Antibody variants against small ubiquitin-related modifier 3

Our target is small ubiquitin-related modifier 3, or SUMO3: MSEEKPKEGVKTENDHINLKVAGQDGSVVQFKIKRHTPLSKLMKAYCERQGLSMRQIRFRFDGQPINETDTPAQLEMEDEDTIDVFQQQTGGVPESSLAGHSF

Our starting binder is an antibody Fv: VH: QVQLVQSGAEVKKPGASVKVSCKGSGYNIEDYTMHWVRQAPGQRLEWIGEILAKYGALKYNQKFKGRVTLTVDISASTAYMELSSLRSEDTAVYYCAREDGKKNDQIWGQGTLVTVSS VL: DVVMTQSPLSLPVTPGEPASISCRSSQSLLNSNGNTKLNWYLQKPGQSPQLLIYGVSNRVSGVPDRFSGSGSGTDFTLKISRVEAEDVGVYYCMQSTLSPPTFGQGTKVEIK

Predicted starting complex, target first:
Amino acid sequence: MSEEKPKEGVKTENDHINLKVAGQDGSVVQFKIKRHTPLSKLMKAYCERQGLSMRQIRFRFDGQPINETDTPAQLEMEDEDTIDVFQQQTGGVPESSLAGHSF
Amino acid sequence: QVQLVQSGAEVKKPGASVKVSCKGSGYNIEDYTMHWVRQAPGQRLEWIGEILAKYGALKYNQKFKGRVTLTVDISASTAYMELSSLRSEDTAVYYCAREDGKKNDQIWGQGTLVTVSS
Amino acid sequence: DVVMTQSPLSLPVTPGEPASISCRSSQSLLNSNGNTKLNWYLQKPGQSPQLLIYGVSNRVSGVPDRFSGSGSGTDFTLKISRVEAEDVGVYYCMQSTLSPPTFGQGTKVEIK
Repeated sequence: MSEEKPKEGVKTENDHINLKVAGQDGSVVQFKIKRHTPLSKLMKAYCERQGLSMRQIRFRFDGQPINETDTPAQLEMEDEDTIDVFQQQTGGVPESSLAGHSF
Repeated sequence: QVQLVQSGAEVKKPGASVKVSCKGSGYNIEDYTMHWVRQAPGQRLEWIGEILAKYGALKYNQKFKGRVTLTVDISASTAYMELSSLRSEDTAVYYCAREDGKKNDQIWGQGTLVTVSS
Repeated sequence: DVVMTQSPLSLPVTPGEPASISCRSSQSLLNSNGNTKLNWYLQKPGQSPQLLIYGVSNRVSGVPDRFSGSGSGTDFTLKISRVEAEDVGVYYCMQSTLSPPTFGQGTKVEIK
């Protein structure tokens, strides 16, 4: 009987990665996301949790803006990679938000 | 009626771990941020972290980095806080609290006393 | 971390008289969108904390209007216009403008 060794590097669960989002308030929020899911979902979730408007901030990875349809796989993100949040330049109109008025 | 009911008091030795549960009723636990806060005897309140299960969003106080894990079992409507490598200074009452940003209100659990002693 | 400093730490009051509690932050709590996340909590004896005031000055529904909050930047105040027996307990300020959220050391209000 031939012995079949396990396939190296093939896991059905490897389609997820953990990403960190570093905010201007000094916070780091961790998200678990599928590697092929558009990062716009993460960006919207971050804004809803933090009570921020998408119009007021920008997301960058390795100093480059993240486009709405970009995926972790397309940007070659690895587990524990960091997305940085920056404030939009002045002149924007503030929008109401659910900004953490409880905590 | 929204309620948060926490697990009972725990006595642990240094170096052990503890997992405190917080069962939510009267709402969908995955839709609201759950916070964890502790209060050592005679001390101020201290924020530990938060979890919003529907987005898998986690935030930790860096003071506890590597020792705290927050999870939610959606099917059991229960949030958990696990604290590892316990020290005597981890003796405290641990609270869960649900944030309700829309109603500008909070719902707190009754607290769980964790005692760490040799 | 932002250090929140309350004064006084102990506040004995006569029922019907006013009370004032100060809370100061080690860093400004002004942010670019103008929203300051500064809360006040009451912890009654043997109970969990309860939120009274959020966002500096906003009362939670059901909190009596004898409670008012004010301040900006680094200096914040909770006032009780006429203290009642049910108001006894420990009052905490908390900021969440900057991560992590941090609490003051508490002010124990008690009837003298």

Binder residues carry HC for the heavy chain or LC for the light chain, and residues without either label belong to the target. Numbering runs sequentially along each chain, not by an antibody scheme. Every structure and outcome here is a computed prediction, untested by experiment.

Let's look at the site. A target helix presents R49, which forms salt bridges with HC E50 and HC E99 and a hydrogen bond with HC T33. HC Y55 lies against A45 and E48 on that helix. Backbone hydrogen bonds join HC L58 to Q30, in a strand, and LC S99 to D25, in a loop. The target's tail ends in F103, which sits between the antibody chains.

At each step, a script makes replacements in the best design so far, which we call the template.

1. We begin with HC A57→L and LC M94→Q, and predicted binding is weaker. In the template, the small HC A57 rests against F31, and LC M94 against F103. The variant has no reliable placement on the target, so we can only infer the cause. Leucine may crowd F31, or polar glutamine may suit the F103 ring less well than methionine.

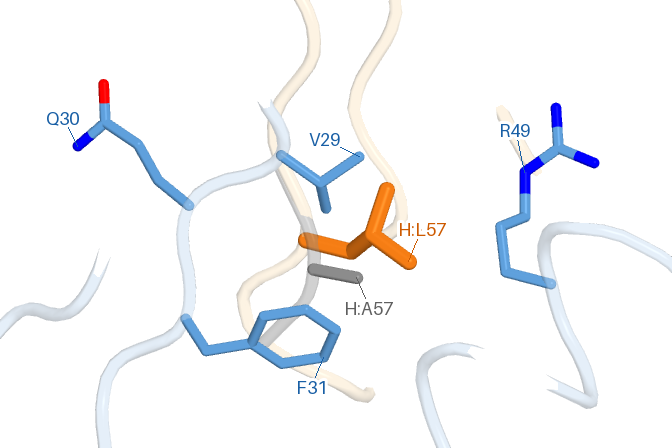
HC A57→L is shown with target V29, Q30, F31 and R49, with the old side chain gray, the new one orange and the target blue. In every panel, a dashed line is a polar contact in that particular model; the text follows the consensus of the predictions, so the two can differ.

2. HC G56→N and HC G101→L make predicted binding stronger. In CDR-H2, HC N56 packs against K32, which glycine only grazed. In CDR-H3, HC L101 makes just glancing contacts, while HC Q106 and LC N39 lose hydrogen bonds to the S102 backbone. The added packing may help, though we cannot separate the replacements. Both enter the template.

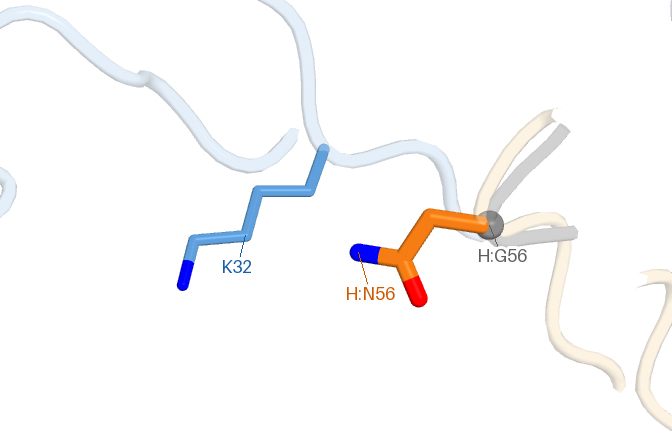
HC G56→N is shown beside target K32.

3. With HC T33→V, LC N39→Q and LC S96→R, predicted binding is much weaker. The template has HC T33 against R49, LC N39 brushing the tail, and LC S96 hydrogen-bonded to the F103 backbone. No convincing complex emerges for the variant. A long arginine may not fit beside the tail, but valine's lack of a hydroxyl near R49 could also matter.

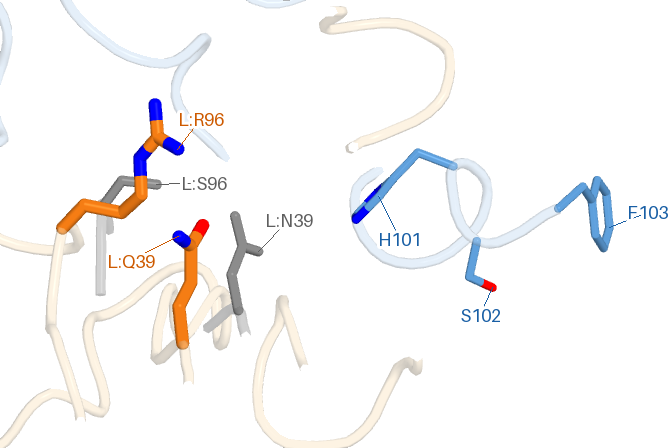
LC S96→R and LC N39→Q appear with target H101, S102 and F103.

4. Next come HC E99→S, LC N35→I and LC S99→L, giving far weaker predicted binding. Serine cannot reproduce the salt bridge from HC E99 to R49, and leucine adds bulk where LC S99 lies against G26 and S27. LC N35 had little contact to lose. The variant's position is uncertain, so lost charge and crowding remain possibilities only.

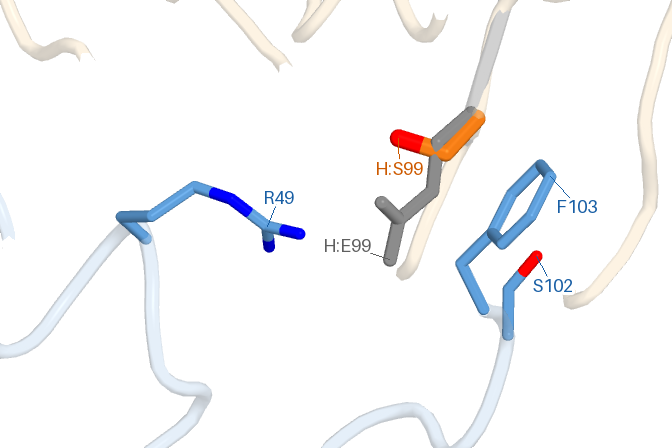
HC E99→S is overlaid on the template's pose, with target R49, S102 and F103.

5. LC N33→W, LC N35→S and LC N58→E strengthen predicted binding. In CDR-L1, LC N33 hardly reached Q87, whereas the broad tryptophan ring covers L52, Q56, I57 and Q87. LC S35 settles against A99, and LC position 58 has no lasting contact before or after. Burying that partly hydrophobic patch is a plausible source of the gain, and we carry all three forward.

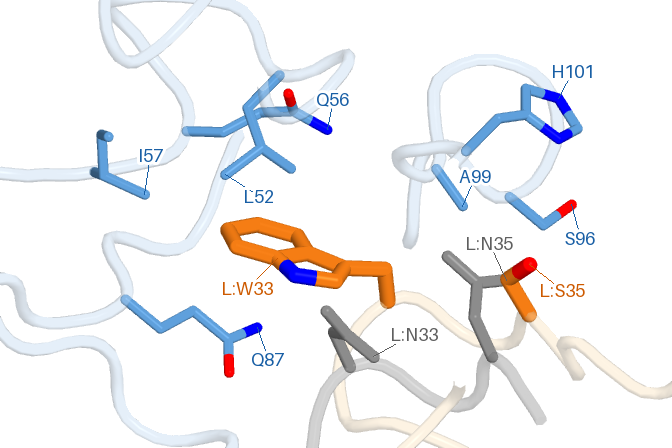
LC N33→W and LC N35→S are shown among target L52, Q56, I57, Q87 and A99.

6. HC Q106→L with LC K37→Q leaves predicted binding about the same. HC L106 keeps the F103 contact and adds S102, while LC Q37 trades packing against H101 for a hydrogen bond to its backbone. HC E99 shifts its hydrogen bond from the F103 backbone to that of S102, and LC N39 and LC Y41 gain bonds to the tail. These arrangements seem roughly equivalent, and we keep the template.

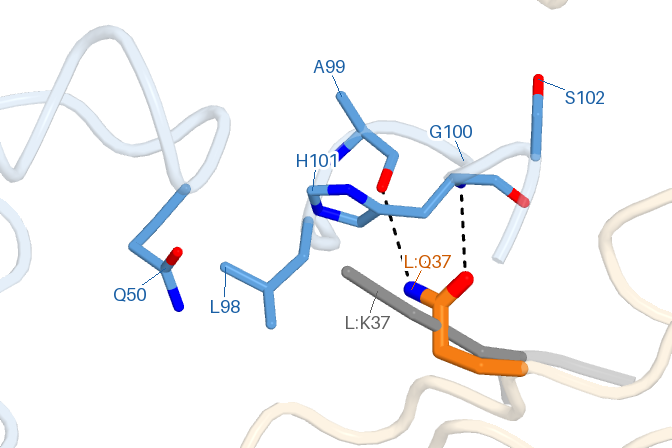
LC K37→Q appears with target Q50 and L98 through S102.

7. After HC T33→I and LC W33→N, predicted binding is much weaker. Isoleucine still touches R49 but lacks the hydroxyl to bond with it, and the HC E99 salt bridge disappears, as does the bond from HC K59 to Q50. LC N33 gives up the tryptophan's patch and merely skims Q87. Separate parts of the interface suffer, and both probably contribute.

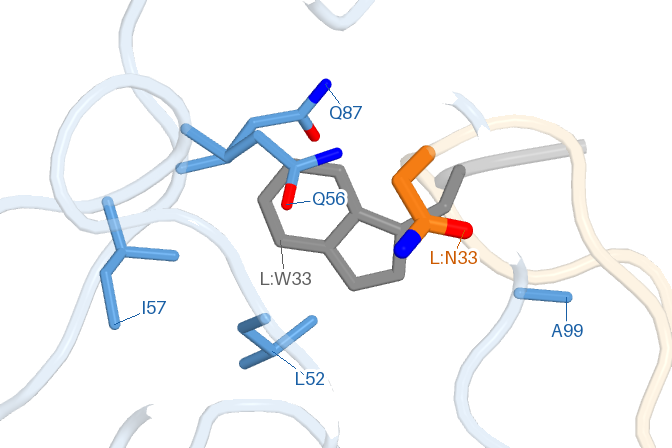
LC W33→N is shown with target L52, Q56, I57, Q87 and A99.

8. Pairing HC T33→I with LC S35→N weakens predicted binding. HC I33 scarcely reaches R49, the HC E99 salt bridge is lost again, and LC N35 lacks serine's packing against A99. The drop is smaller than in step 7, which fits the idea that the tryptophan, retained here, matters more than the nearby serine.

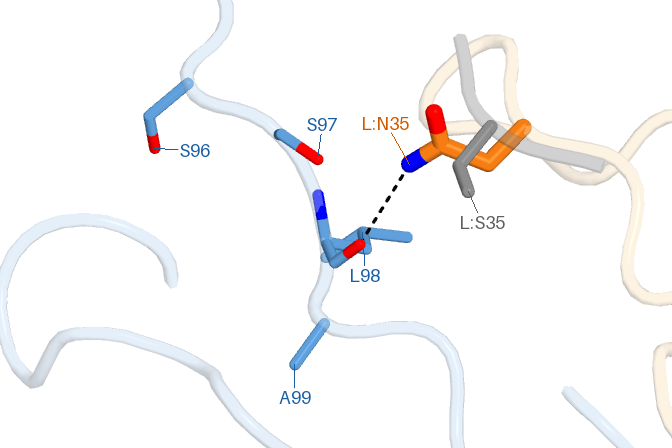
LC S35→N appears alongside target S96, S97, L98 and A99.

9. Now take LC K37→Q and LC S99→L: predicted binding is far weaker. In the template, LC K37 lies against H101, and LC S99 sits close to D25, G26 and S27. The variant cannot be placed with confidence. Because LC Q37 was tolerated in step 6, albeit with a different partner, suspicion falls on the leucine, which may crowd the backbone pairing with D25.

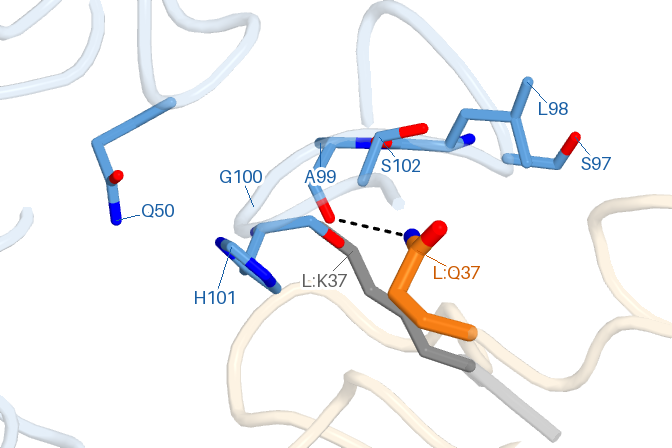
LC K37→Q is drawn with target Q50 and S97 through S102.

10. Combining HC T33→I, LC W33→N and LC S35→N gives much weaker predicted binding. R49 loses its bonds to HC positions 33 and 99, the tryptophan's packing is gone, and LC S32 loses a hydrogen bond to Q87. HC K65 also approaches the like-charged K20. LC N35 does gain a hydrogen bond to target S97, but apparently that cannot cover the losses.

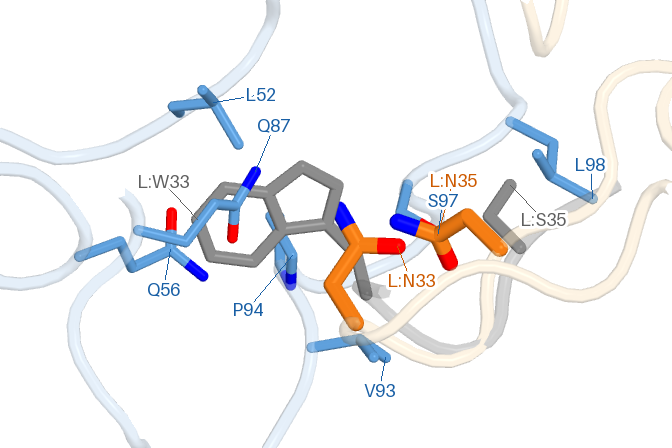
LC W33→N and LC S35→N are shown with target L52, Q56, Q87, P94 and S97.

11. For HC M34→Q, HC E99→L and LC W33→N, predicted binding is far weaker. Leucine removes the charge that pairs with R49, and asparagine removes the ring over L52 and I57. HC M34 has no persistent target contact, so any effect there is presumably indirect. Without a dependable model of this complex, we cannot apportion the damage.

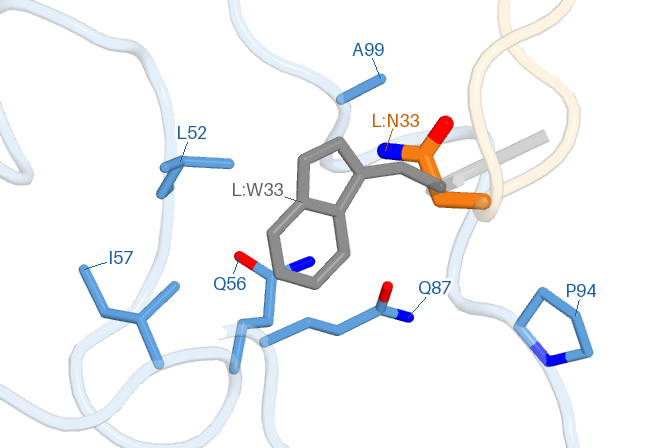
LC W33→N is overlaid on the template's pose, with target L52, Q56, I57, Q87, P94 and A99.

12. HC L58→F and LC S96→N yield weaker predicted binding. HC F58 keeps the backbone pairing with Q30 and adds packing there. LC N96 holds F103 but loses serine's bond to the S102 backbone. Elsewhere, HC K59 lets go of Q50, while the gains include a salt bridge from HC K54 to E48. With so much gained, the contacts do not readily explain the result.

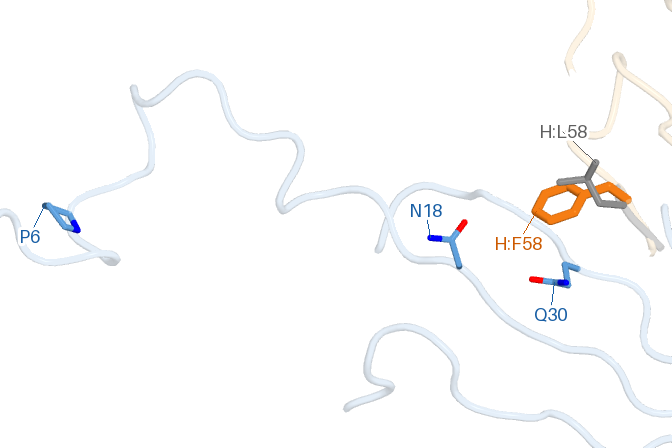
HC L58→F appears with target P6, N18 and Q30.

13. With HC Y55→F and LC S99→N, binding is predicted to be much weaker. Phenylalanine stays against A45 and E48 and reaches F31, but it has no hydroxyl to bond with E48. LC N99 preserves the D25 backbone bond yet loses contact with G26, and the bond from HC K59 to Q50 goes too. Either the tyrosine's hydroxyl or the serine's small size could be what matters.

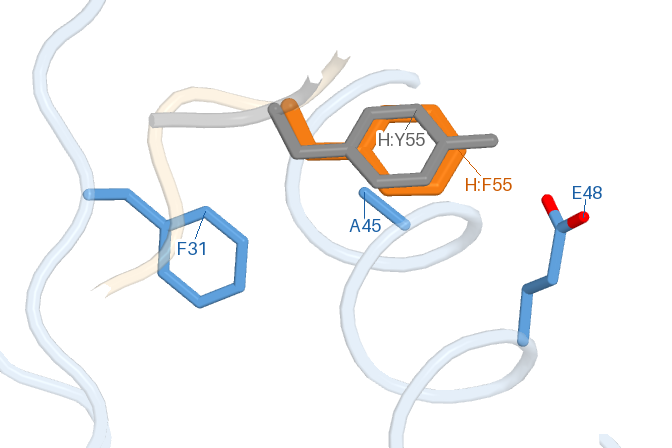
HC Y55→F is shown against target F31, A45 and E48.

14. HC K59→R, LC K37→F and LC S96→R weaken predicted binding greatly. In the template, HC K59 touches V29 and bonds to Q50, LC K37 meets H101, and LC S96 bonds to the backbone of S102 and F103. The new contacts are too uncertain to read. Every replacement adds bulk, and LC R96 also featured in step 3, so crowding is a reasonable guess.

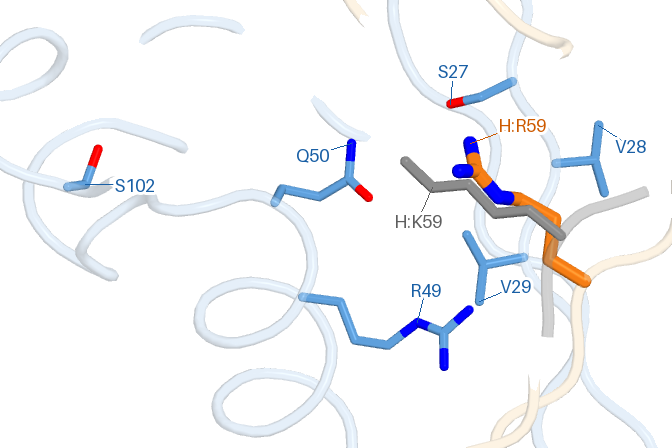
HC K59→R is drawn with target S27, V28, V29, R49, Q50 and S102.

15. We turn to LC K37→H and LC T97→K, and predicted binding is much weaker. Histidine replaces a flexible lysine lying against H101, while the new lysine replaces a threonine that only brushes D25. Putting a positive charge near an aspartate might look attractive, but the variant finds no trustworthy placement. The old contacts offer little explanation for so large a drop.

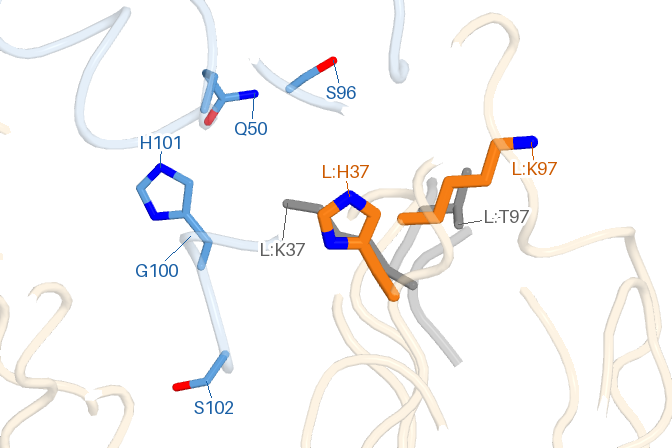
LC K37→H and LC T97→K appear with target Q50, S96, G100, H101 and S102.

16. HC L101→M and LC S32→G bring stronger predicted binding. Methionine rests against H101, as leucine does in the template. LC G32 keeps its backbone hydrogen bond to Q87 and gives up the one from serine's side chain. The contacts do not account for the gain, though added flexibility may let the loops settle more comfortably. Both replacements join the template.

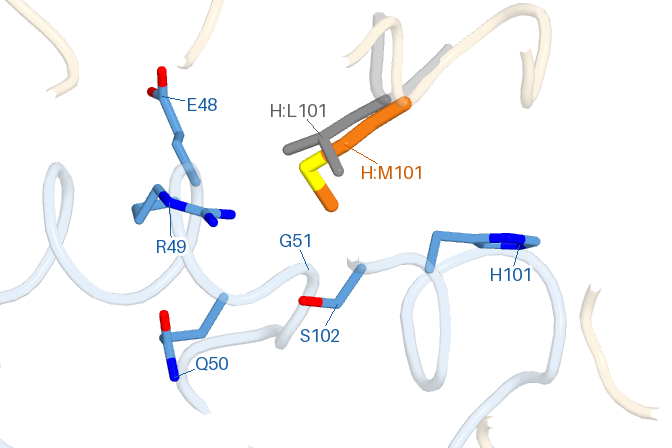
HC L101→M is shown with target E48 through G51, H101 and S102.

17. With HC E99→G and LC W33→G, predicted binding becomes far weaker. In the template, HC E99 links R49 with the tail, and LC W33 covers its patch, now including P94. Glycine strips away both side chains, and no credible bound arrangement is predicted. Losing the salt bridge and the aromatic packing together is the likely cause.

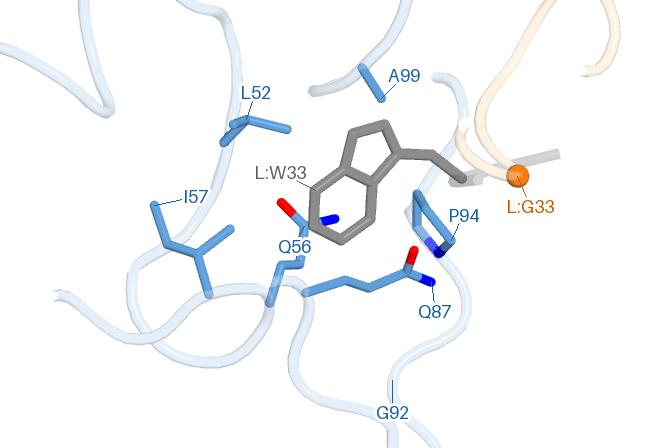
LC W33→G is overlaid on the template's pose, with target L52, Q56, I57, Q87 and P94.

18. HC A97→Y and LC K37→Q make predicted binding much weaker. HC A97 lies just within reach of F103, and LC K37 only grazes the tail in this template. The variant's binding geometry is unresolved. Since step 6 tolerated LC Q37, the likelier problem is the tyrosine, which may fill space that F103 needs.

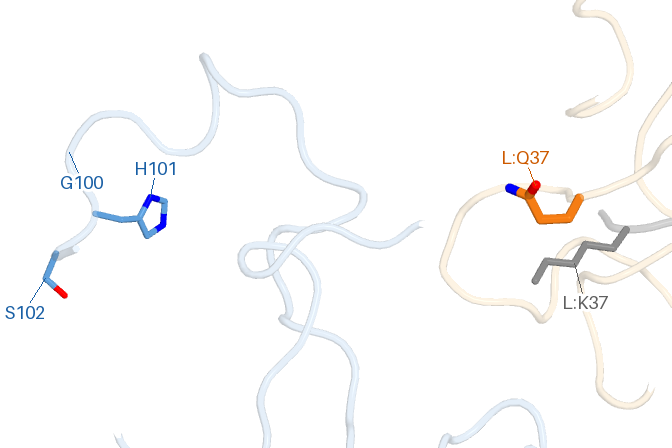
LC K37→Q appears beside target G100, H101 and S102.

The best design overall is the template from step 16: VH: QVQLVQSGAEVKKPGASVKVSCKGSGYNIEDYTMHWVRQAPGQRLEWIGEILAKYNALKYNQKFKGRVTLTVDISASTAYMELSSLRSEDTAVYYCAREDMKKNDQIWGQGTLVTVSS VL: DVVMTQSPLSLPVTPGEPASISCRSSQSLLNGWGSTKLNWYLQKPGQSPQLLIYGVSERVSGVPDRFSGSGSGTDFTLKISRVEAEDVGVYYCMQSTLSPPTFGQGTKVEIK

Relative to the start, it carries HC G56→N, HC G101→M, LC S32→G, LC N33→W, LC N35→S and LC N58→E. Its predicted binding is much stronger, although confidence in the modelled interface is only moderate.

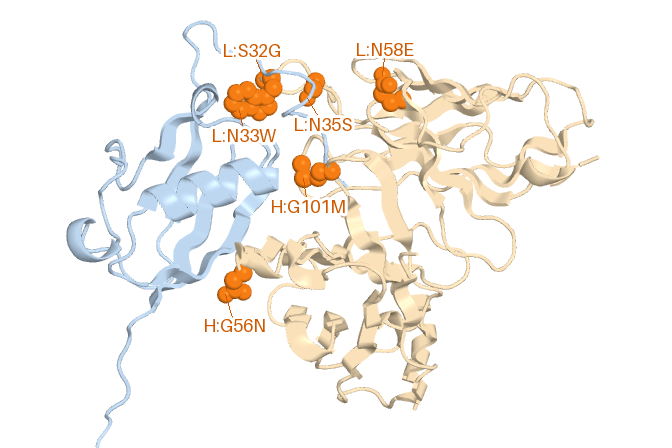
The whole final complex has the target in pale blue and the binder in pale orange, with side chains that differ from the start as orange spheres.

So what does this target want? Because replacements always came in groups, our reading of any single position is an inference. Around R49, the predictions favor acidic side chains at HC 50 and HC 99, with threonine at HC 33. Every variant with isoleucine there loses the HC E99 salt bridge. Along the same helix, they favor tyrosine at HC 55 to bond with E48, while lysine at HC 59 reaches Q50.

For F103, they favor a largely hydrophobic pocket lined by HC H35, HC V37, HC W47, HC W108 and LC M94, with small residues at HC 97 and LC 96. Over L52, Q56, I57 and Q87, they favor a large aromatic at LC 33, accompanied by small residues at LC 32 and LC 35. Asparagine at HC 56 and methionine at HC 101 also belong to the favored combination. Backbone pairing with Q30 and D25 completes the interface, with alanine preferred at HC 57 and serine at LC 99.

The predictions argue against removing the polar partners of R49, shrinking the LC 33 tryptophan, or adding bulk at the close-fitting positions beside F31, G26 and F103.